# Mutating a nanobody against a bacterial toxin

The target was a bacterial toxin, or possibly one domain of it.

Target sequence: MTRIIVKELIWDRVNLEHIKKHNVSKEEAEEAKNFILHWKTHTKRYLVVSRVGSRLISMVLNRKSTGKYYPVTARDSGKNERRRAYDKEKKQNS

Starting nanobody, numbered sequentially along the chain: QVQLVETGGGLVQPGGSLRLSCTASGFNVIYSSMYWVRQAPGKGLEWLSEITSNNGETSYADSVKGRFTISRDNAKNTLYLQMNSLQPDDTAVYFCAKKDFDSSRGGKVYFYWGQGTQVTVSS

Predicted starting complex, target first:
Amino acid sequence: MTRIIVKELIWDRVNLEHIKKHNVSKEEAEEAKNFILHWKTHTKRYLVVSRVGSRLISMVLNRKSTGKYYPVTARDSGKNERRRAYDKEKKQNS
Amino acid sequence: QVQLVETGGGLVQPGGSLRLSCTASGFNVIYSSMYWVRQAPGKGLEWLSEITSNNGETSYADSVKGRFTISRDNAKNTLYLQMNSLQPDDTAVYFCAKKDFDSSRGGKVYFYWGQGTQVTVSS
Repeated sequence: MTRIIVKELIWDRVNLEHIKKHNVSKEEAEEAKNFILHWKTHTKRYLVVSRVGSRLISMVLNRKSTGKYYPVTARDSGKNERRRAYDKEKKQNS
Repeated sequence: QVQLVETGGGLVQPGGSLRLSCTASGFNVIYSSMYWVRQAPGKGLEWLSEITSNNGETSYADSVKGRFTISRDNAKNTLYLQMNSLQPDDTAVYFCAKKDFDSSRGGKVYFYWGQGTQVTVSS
């Protein structure tokens, strides 16, 4: 089971513009570091799912170095991601 | 209808201990980054501690590190601050705060605040 700790998000003009297209602010993406679910999807690439305010946000991260991750995208979570997040939140609240 | 109600303040002698509680309603404490903040008489706000949304990472201001412990209880929807080795300069009104995001203002950060609870450390 892969565990990651996101200490720092690396921002440039490209990824800031990308998340803006999904109506996710830099501040919301920064909060999304505190995820409830994560998966390794490819070498050095992870998907995290986080509750941010009233939203569930999915963020794709490339690992650049220990604790340092580049957000490729951040968006409202898809159907399966939301279902898994709800199940996890239900267990945390019971 | 978010509400935060702090309790547990009072008068305590130097070296004593006190536990503050912040009971939340209208949201689950685990889904928001939560904070303890104090205001001493005639002074500005001092941000003391954070427990992050979801994964629950904690952090502390240098002034309280090692003496204060933030925690939460999901079942009671309550945030706590355990305060040990209290000194007169810890005298203040203590507030809990909830971070949120305003989607109508581009996801701008803002905070909900409780009413505060007075802690007085005196001989």

All structures here were computed, so every effect on binding is a prediction and not a measurement.

## Round 1

The binder was altered by G106→P in CDR3, where the glycine had grazed target S25. Its predicted grip loosened, and the starting design remained the running best. Proline made the same faint contact, so it may have restricted the loop without adding useful packing.

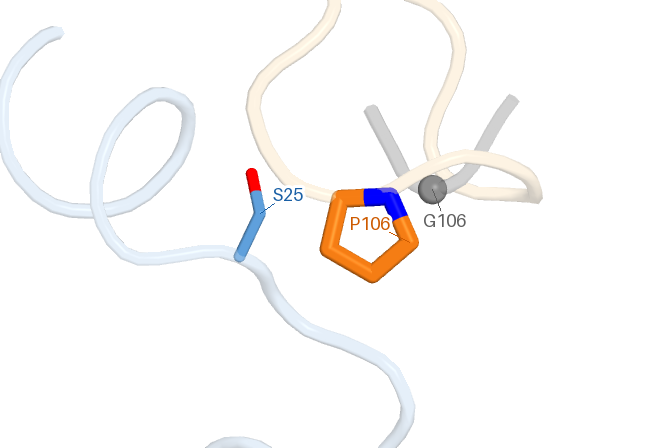
G106→P beside target S25, with the old side chain in gray, the new one in orange and target residues in blue. Here and below, any dashes link polar atoms that lie close in one sampled model; the text goes by what most predictions agree on, which may be fewer bonds.

## Round 2

F101→M replaced a CDR3 ring that lay against target E27, E28, E31 and V52. Relative to the running best, this made a much poorer predicted binder. The mutant could not be placed reliably on the toxin. A flexible methionine probably substituted badly for a broad, flat ring resting on valine and the glutamates' methylene groups.

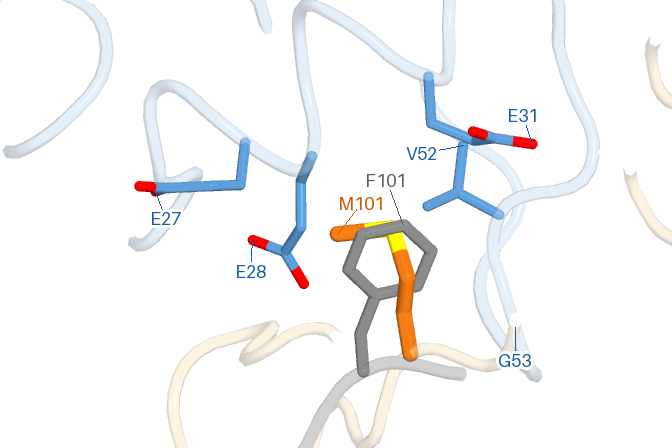
F101→M with target E27, E28, E31, V52 and G53.

## Round 3

S33→T in CDR1 was paired with N55→Q in CDR2. The serine had hydrogen-bonded to target E31, and the asparagine had rested on target N34. The variant was predicted to bind more tightly and became the running best.

Threonine kept the bond to E31. Glutamine still touched N34, but also packed against target F35 and hydrogen-bonded to its backbone. Its extra methylene plausibly supplied the reach, although neither mutation was tested alone.

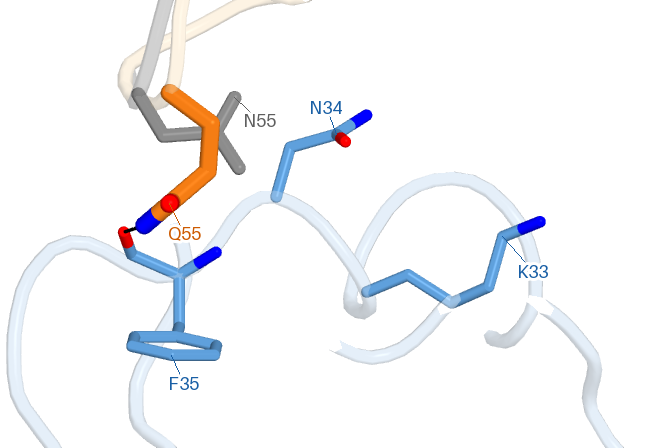
N55→Q with target K33, N34 and F35.

## Round 4

F101→L put a branched aliphatic group where the ring had met target E27, E28, E31 and V52. Computationally, this binder compared very unfavorably with the running best. Leucine retained the other partners but lost E28, while binder N54 left target F35 and binder Y31 switched its hydrogen bond from target Q92 to N93. Hydrophobicity alone was apparently insufficient without the ring's shape.

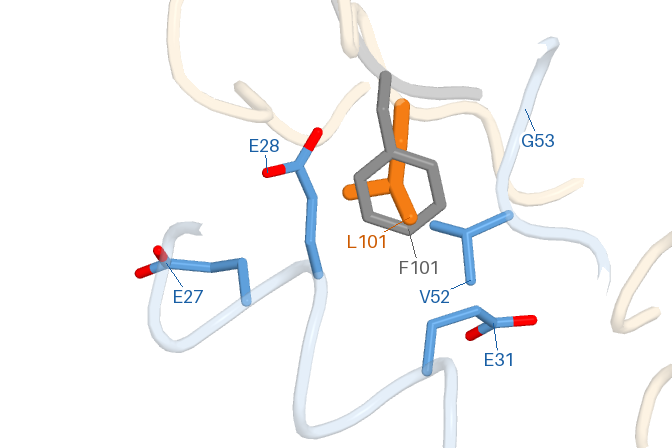
F101→L with target E27, E28, E31, V52 and G53.

## Round 5

S53→A removed a CDR2 hydroxyl that hydrogen-bonded to target E31. The modelled grip was thereby loosened. Alanine only brushed target E31 and N34, and binder Q55 lost its packing against N34. In this background, nothing seems to have compensated for the missing bond to the carboxylate.

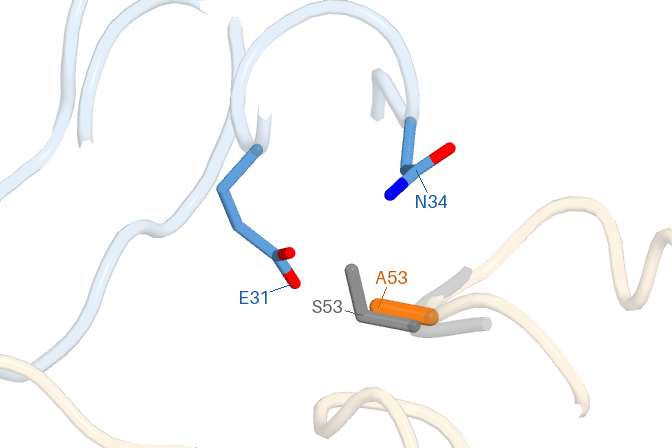
S53→A with target E31 and N34.

## Round 6

I30→F, S53→A and Q55→G came together. On the target, the CDR1 isoleucine had touched Q92, the serine had bonded to E31, and the glutamine had engaged N34 and F35. The result was a poorer predicted binder than the running best.

Phenylalanine stayed against Q92 and alanine settled on N34, but glycine made no lasting contact. Losing the hydrogen bonds to target E31 and the F35 backbone was a likely cost, though the mutations' effects could not be separated.

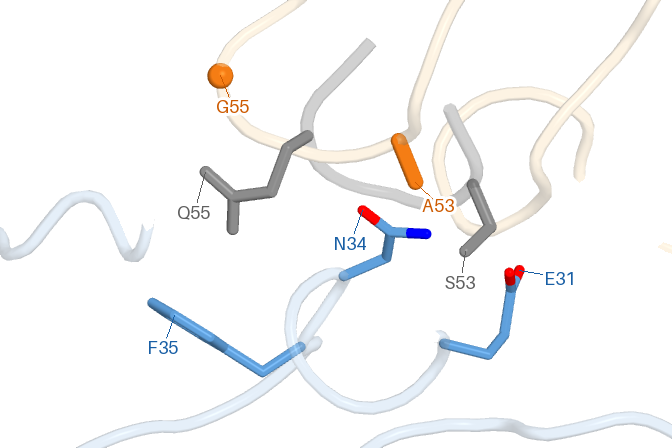
S53→A and Q55→G with target E31, N34 and F35.

## Round 7

S53→A was combined with G106→P and V109→P. The serine had bonded to target E31, the glycine had skimmed target S25, and the CDR3 valine had leaned on target E27. Predicted binding was tighter, and all three mutations were carried forward.

Alanine again gave up the E31 bond, but binder P106 now packed against target V24 and S25, and P109 kept the E27 contact. Binder R105 came against target R55 despite their like charges. Since S53→A and G106→P had each been unfavorable alone, context seems to have mattered. The two prolines may have shaped CDR3 jointly, but V109→P was never tested by itself.

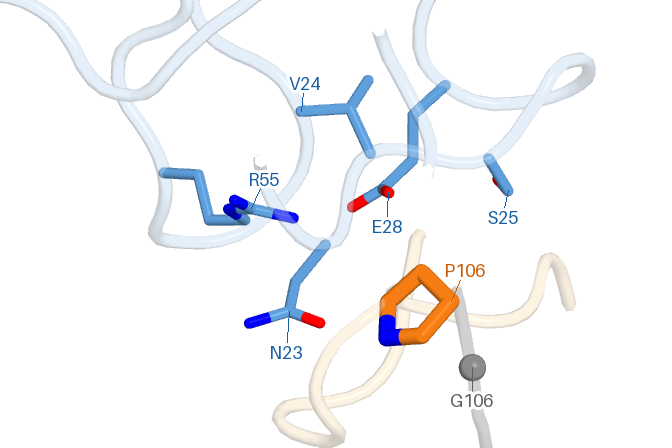
G106→P with target N23, V24, S25, E28 and R55.

## Round 8

Q55→I and G107→N replaced the glutamine that held target F35 and a CDR3 glycine whose backbone hydrogen-bonded to target E28. Computationally, the pair bound far less favorably than the running best. No dependable bound arrangement emerged. Isoleucine has no side-chain hydrogen-bonding group, and asparagine might have strained the loop, so either could have been responsible.

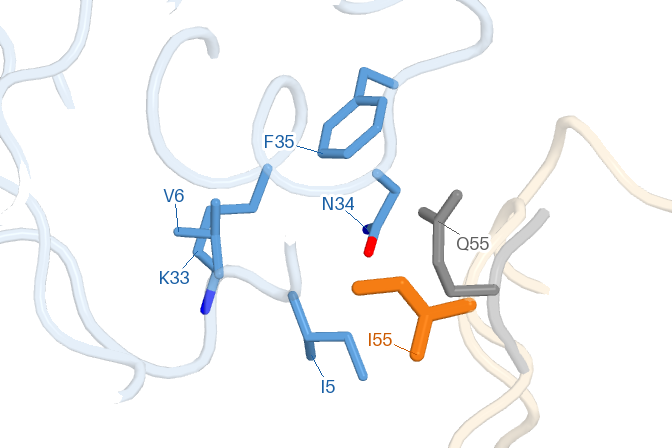
Q55→I with target I5, V6, K33, N34 and F35.

## Round 9

The binder was altered by N54→I and P106→S. The CDR2 asparagine had bonded to the backbone of target N34, and the proline had covered target V24 and S25. The predicted grip slackened greatly.

Isoleucine lay against target F35 and I36 without the backbone bond, and serine found no stable partner. The new nonpolar contacts apparently could not offset losses in both loops.

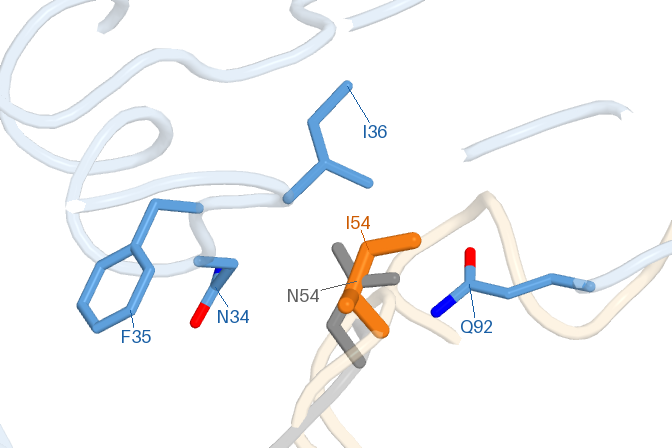
N54→I with target N34, F35, I36 and Q92.

## Round 10

T33→I, A53→V and F101→W enlarged binder residues around target E31, which had accepted a hydrogen bond from the threonine, grazed the alanine and supported the ring. Relative to the running best, they made a far poorer predicted binder. Its position on the target was uncertain. Crowding the carboxylate while removing a polar partner was one possible cause.

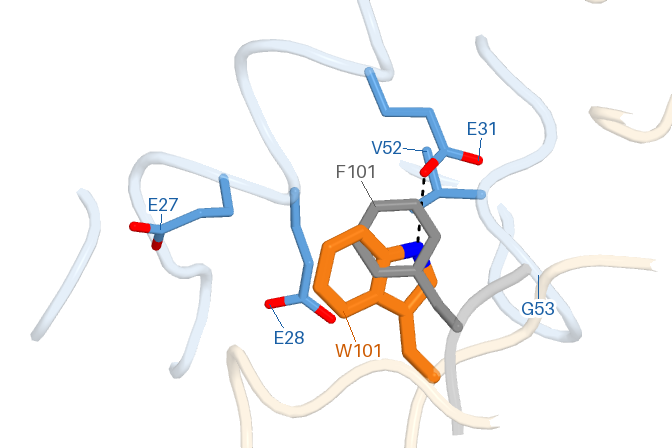
F101→W with target E27, E28, E31, V52 and G53.

## Round 11

G107→R added a long, cationic side chain where the binder's backbone had bonded to target E28. Binding was expected to be much looser than that of the running best.

Arginine formed a salt bridge with E28, but also approached the positive target R55, and its backbone bond moved to target S25. Repulsion, or the loss of a conformation suited to glycine, may have outweighed the new ion pair.

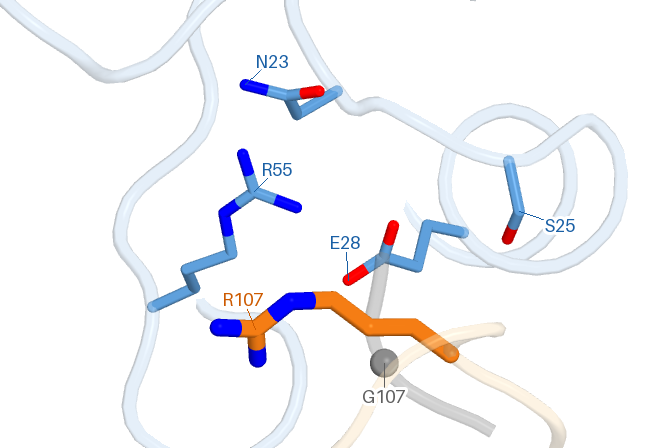
G107→R with target N23, S25, E28 and R55.

## Round 12

Y31→N, A53→N and F101→V changed a CDR1 tyrosine that engaged target Q92, an alanine near target E31 and N34, and the ring over target V52 and the neighboring glutamates. Computationally, this binder fared much worse than the running best. Its contacts could not be assigned with confidence. Earlier substitutions made loss of the ring a likely cause, without excluding the other mutations.

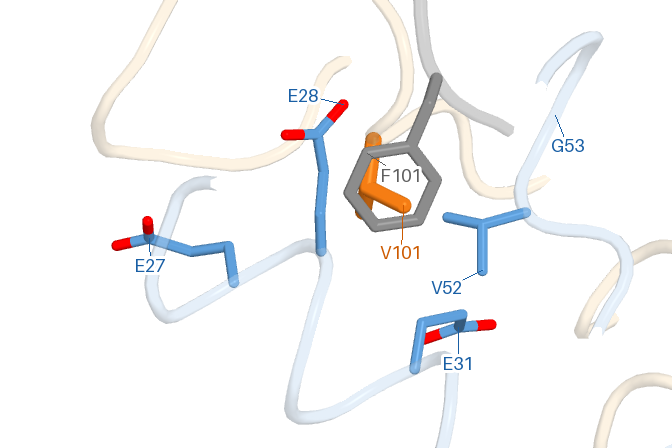
F101→V with target E27, E28, E31, V52 and G53.

## Round 13

The binder received N54→Y, Q55→N and D100→Y. The original amides had bonded to the backbone of target N34 and F35, while the CDR3 aspartate had scarcely reached target G53. The modelled grip weakened sharply, and no trustworthy complex was obtained. A bulky ring and a shortened amide may both have been mismatched to that stretch of backbone, while the part played by D100→Y remained unknown.

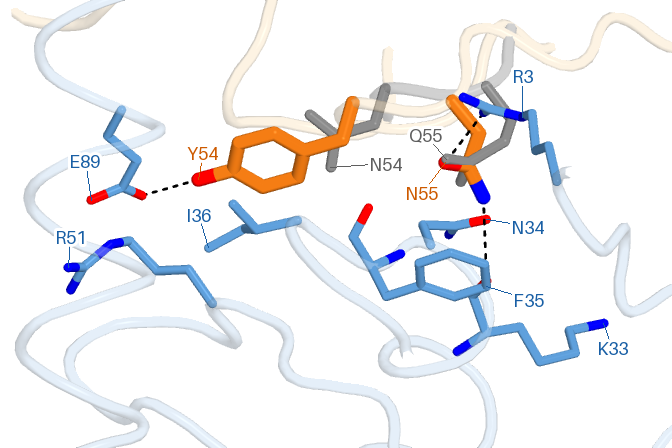
N54→Y and Q55→N with target R3, K33, N34, F35, I36, R51 and E89.

## Round 14

F101→Y added a hydroxyl to the ring seated on target E27, E28, E31 and V52. This made a much poorer predicted binder than the running best, with no well-defined placement. Aromatic character was evidently not enough. The hydroxyl may have lacked room, or been costly to strip of water in this site.

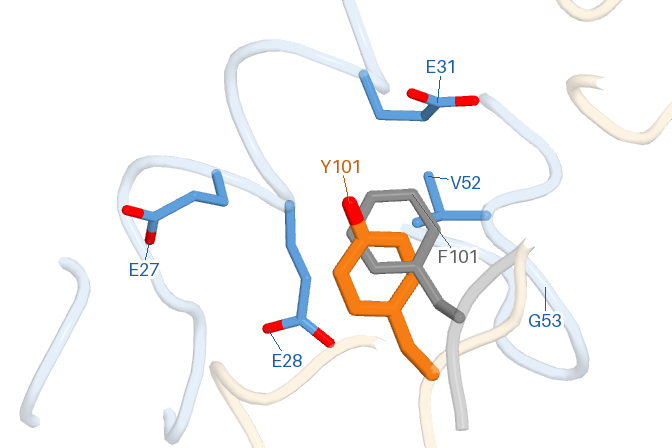
F101→Y with target E27, E28, E31, V52 and G53.

## Round 15

Y31→G removed the side chain of a binder residue that packed against target Q92 and bonded to its backbone. The variant was predicted to bind more tightly and became the running best.

Glycine had no persistent target contact, but binder N54 gained packing against target F35 and I36. Removing the bulky tyrosine may have allowed CDR2 to sit closer, a gain worth more than the tyrosine's own contacts.

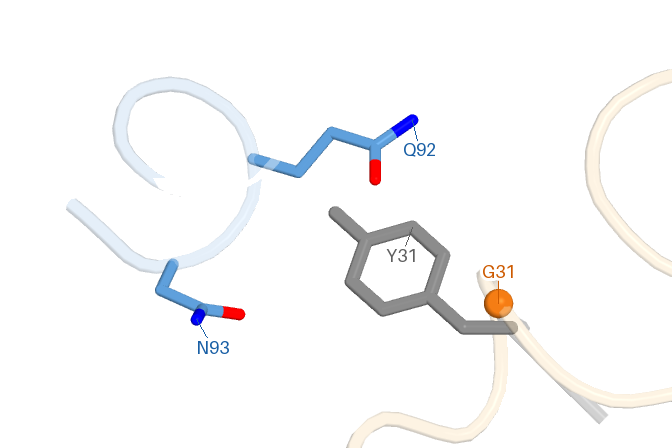
Y31→G with target Q92 and N93.

## Round 16

T33→A and N54→I replaced two polar binder residues. The threonine had hydrogen-bonded to target E31 and N34, while the asparagine had bonded to the N34 backbone and touched target F35 and I36. Computationally, the variant bound unfavorably compared with the running best.

Alanine merely grazed E31, isoleucine kept only I36, and binder Q55 abandoned F35 for the backbone of target K33. The polar pair had probably helped keep CDR2 aligned.

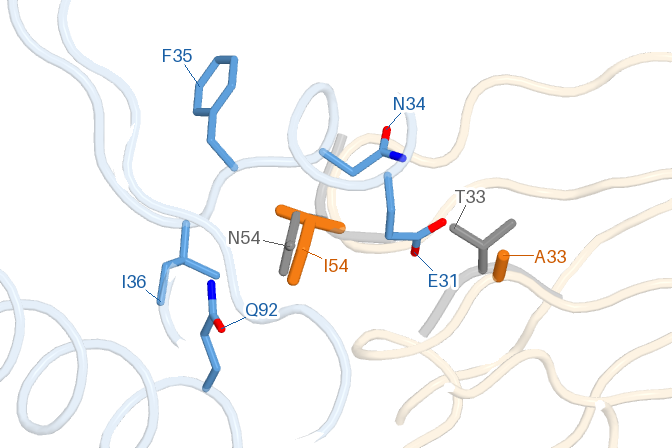
N54→I and T33→A with target E31, N34, F35, I36 and Q92.

## Round 17

CDR2 was altered by Q55→R and E57→F. Both old residues had touched target I5; the glutamine also held target F35, and the glutamate formed a salt bridge with target K7. The predicted grip loosened, and the pair was discarded.

Arginine still packed against F35, but bonded to the backbone of target I4 instead. Phenylalanine kept the I5 contact without the salt bridge. Either polar change could have accounted for the decline.

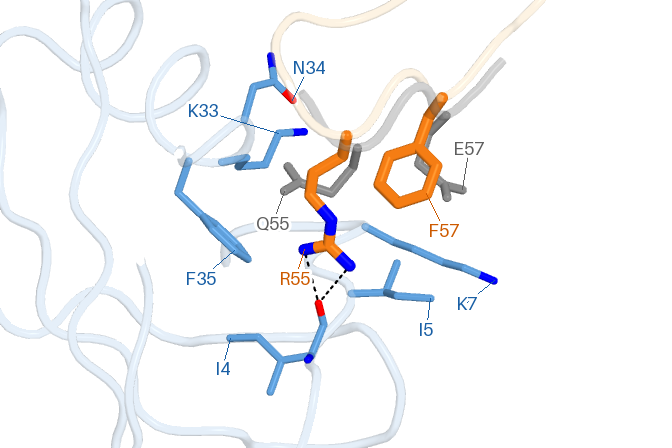
Q55→R and E57→F with target I4, I5, K7, K33, N34 and F35.

## The resulting design

The best design came from round 15 and carried Y31→G, S33→T, S53→A, N55→Q, G106→P and V109→P. It was predicted to bind far better than the starting nanobody, and its interface was modelled with confidence.

Final sequence: QVQLVETGGGLVQPGGSLRLSCTASGFNVIGSTMYWVRQAPGKGLEWLSEITANQGETSYADSVKGRFTISRDNAKNTLYLQMNSLQPDDTAVYFCAKKDFDSSRPGKPYFYWGQGTQVTVSS

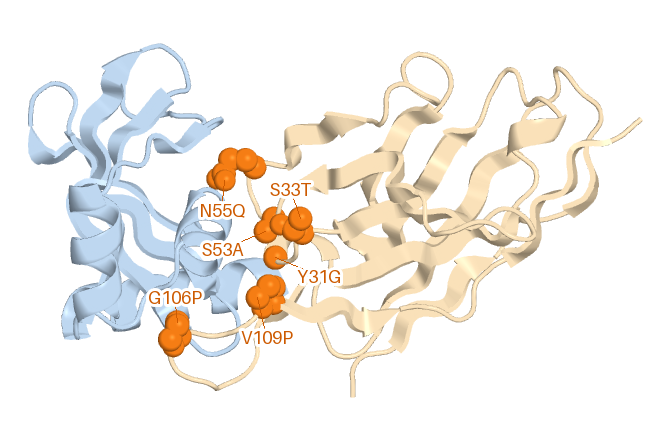
The final complex, with the target in pale blue, the binder in pale orange and side chains that differ from the start as orange spheres.

## What the target wants from a binder

The predictions most clearly favored phenylalanine at binder position 101, against target E27, E28, E31 and V52. Methionine, leucine and tyrosine each carried a large predicted penalty. Nearby, target E31 was met by the hydroxyl of binder T33 and the positive charge of binder K99.

In CDR2, the favored designs offered the amides of N54 and Q55 to the backbone of target N34 and F35, and the acidic E57 to target K7. In CDR3, they kept glycine at 107, with its backbone bonded to target E28. Prolines at binder positions 106 and 109 and alanine at 53 were favored as a set, and glycine was preferred to tyrosine at 31.

The predictions argued against exchanging the CDR2 amides for hydrophobic bulk, although those mutations were only tested in combinations. They also argued against arginine at binder position 107, where reaching the acidic target E28 meant approaching the basic target R55.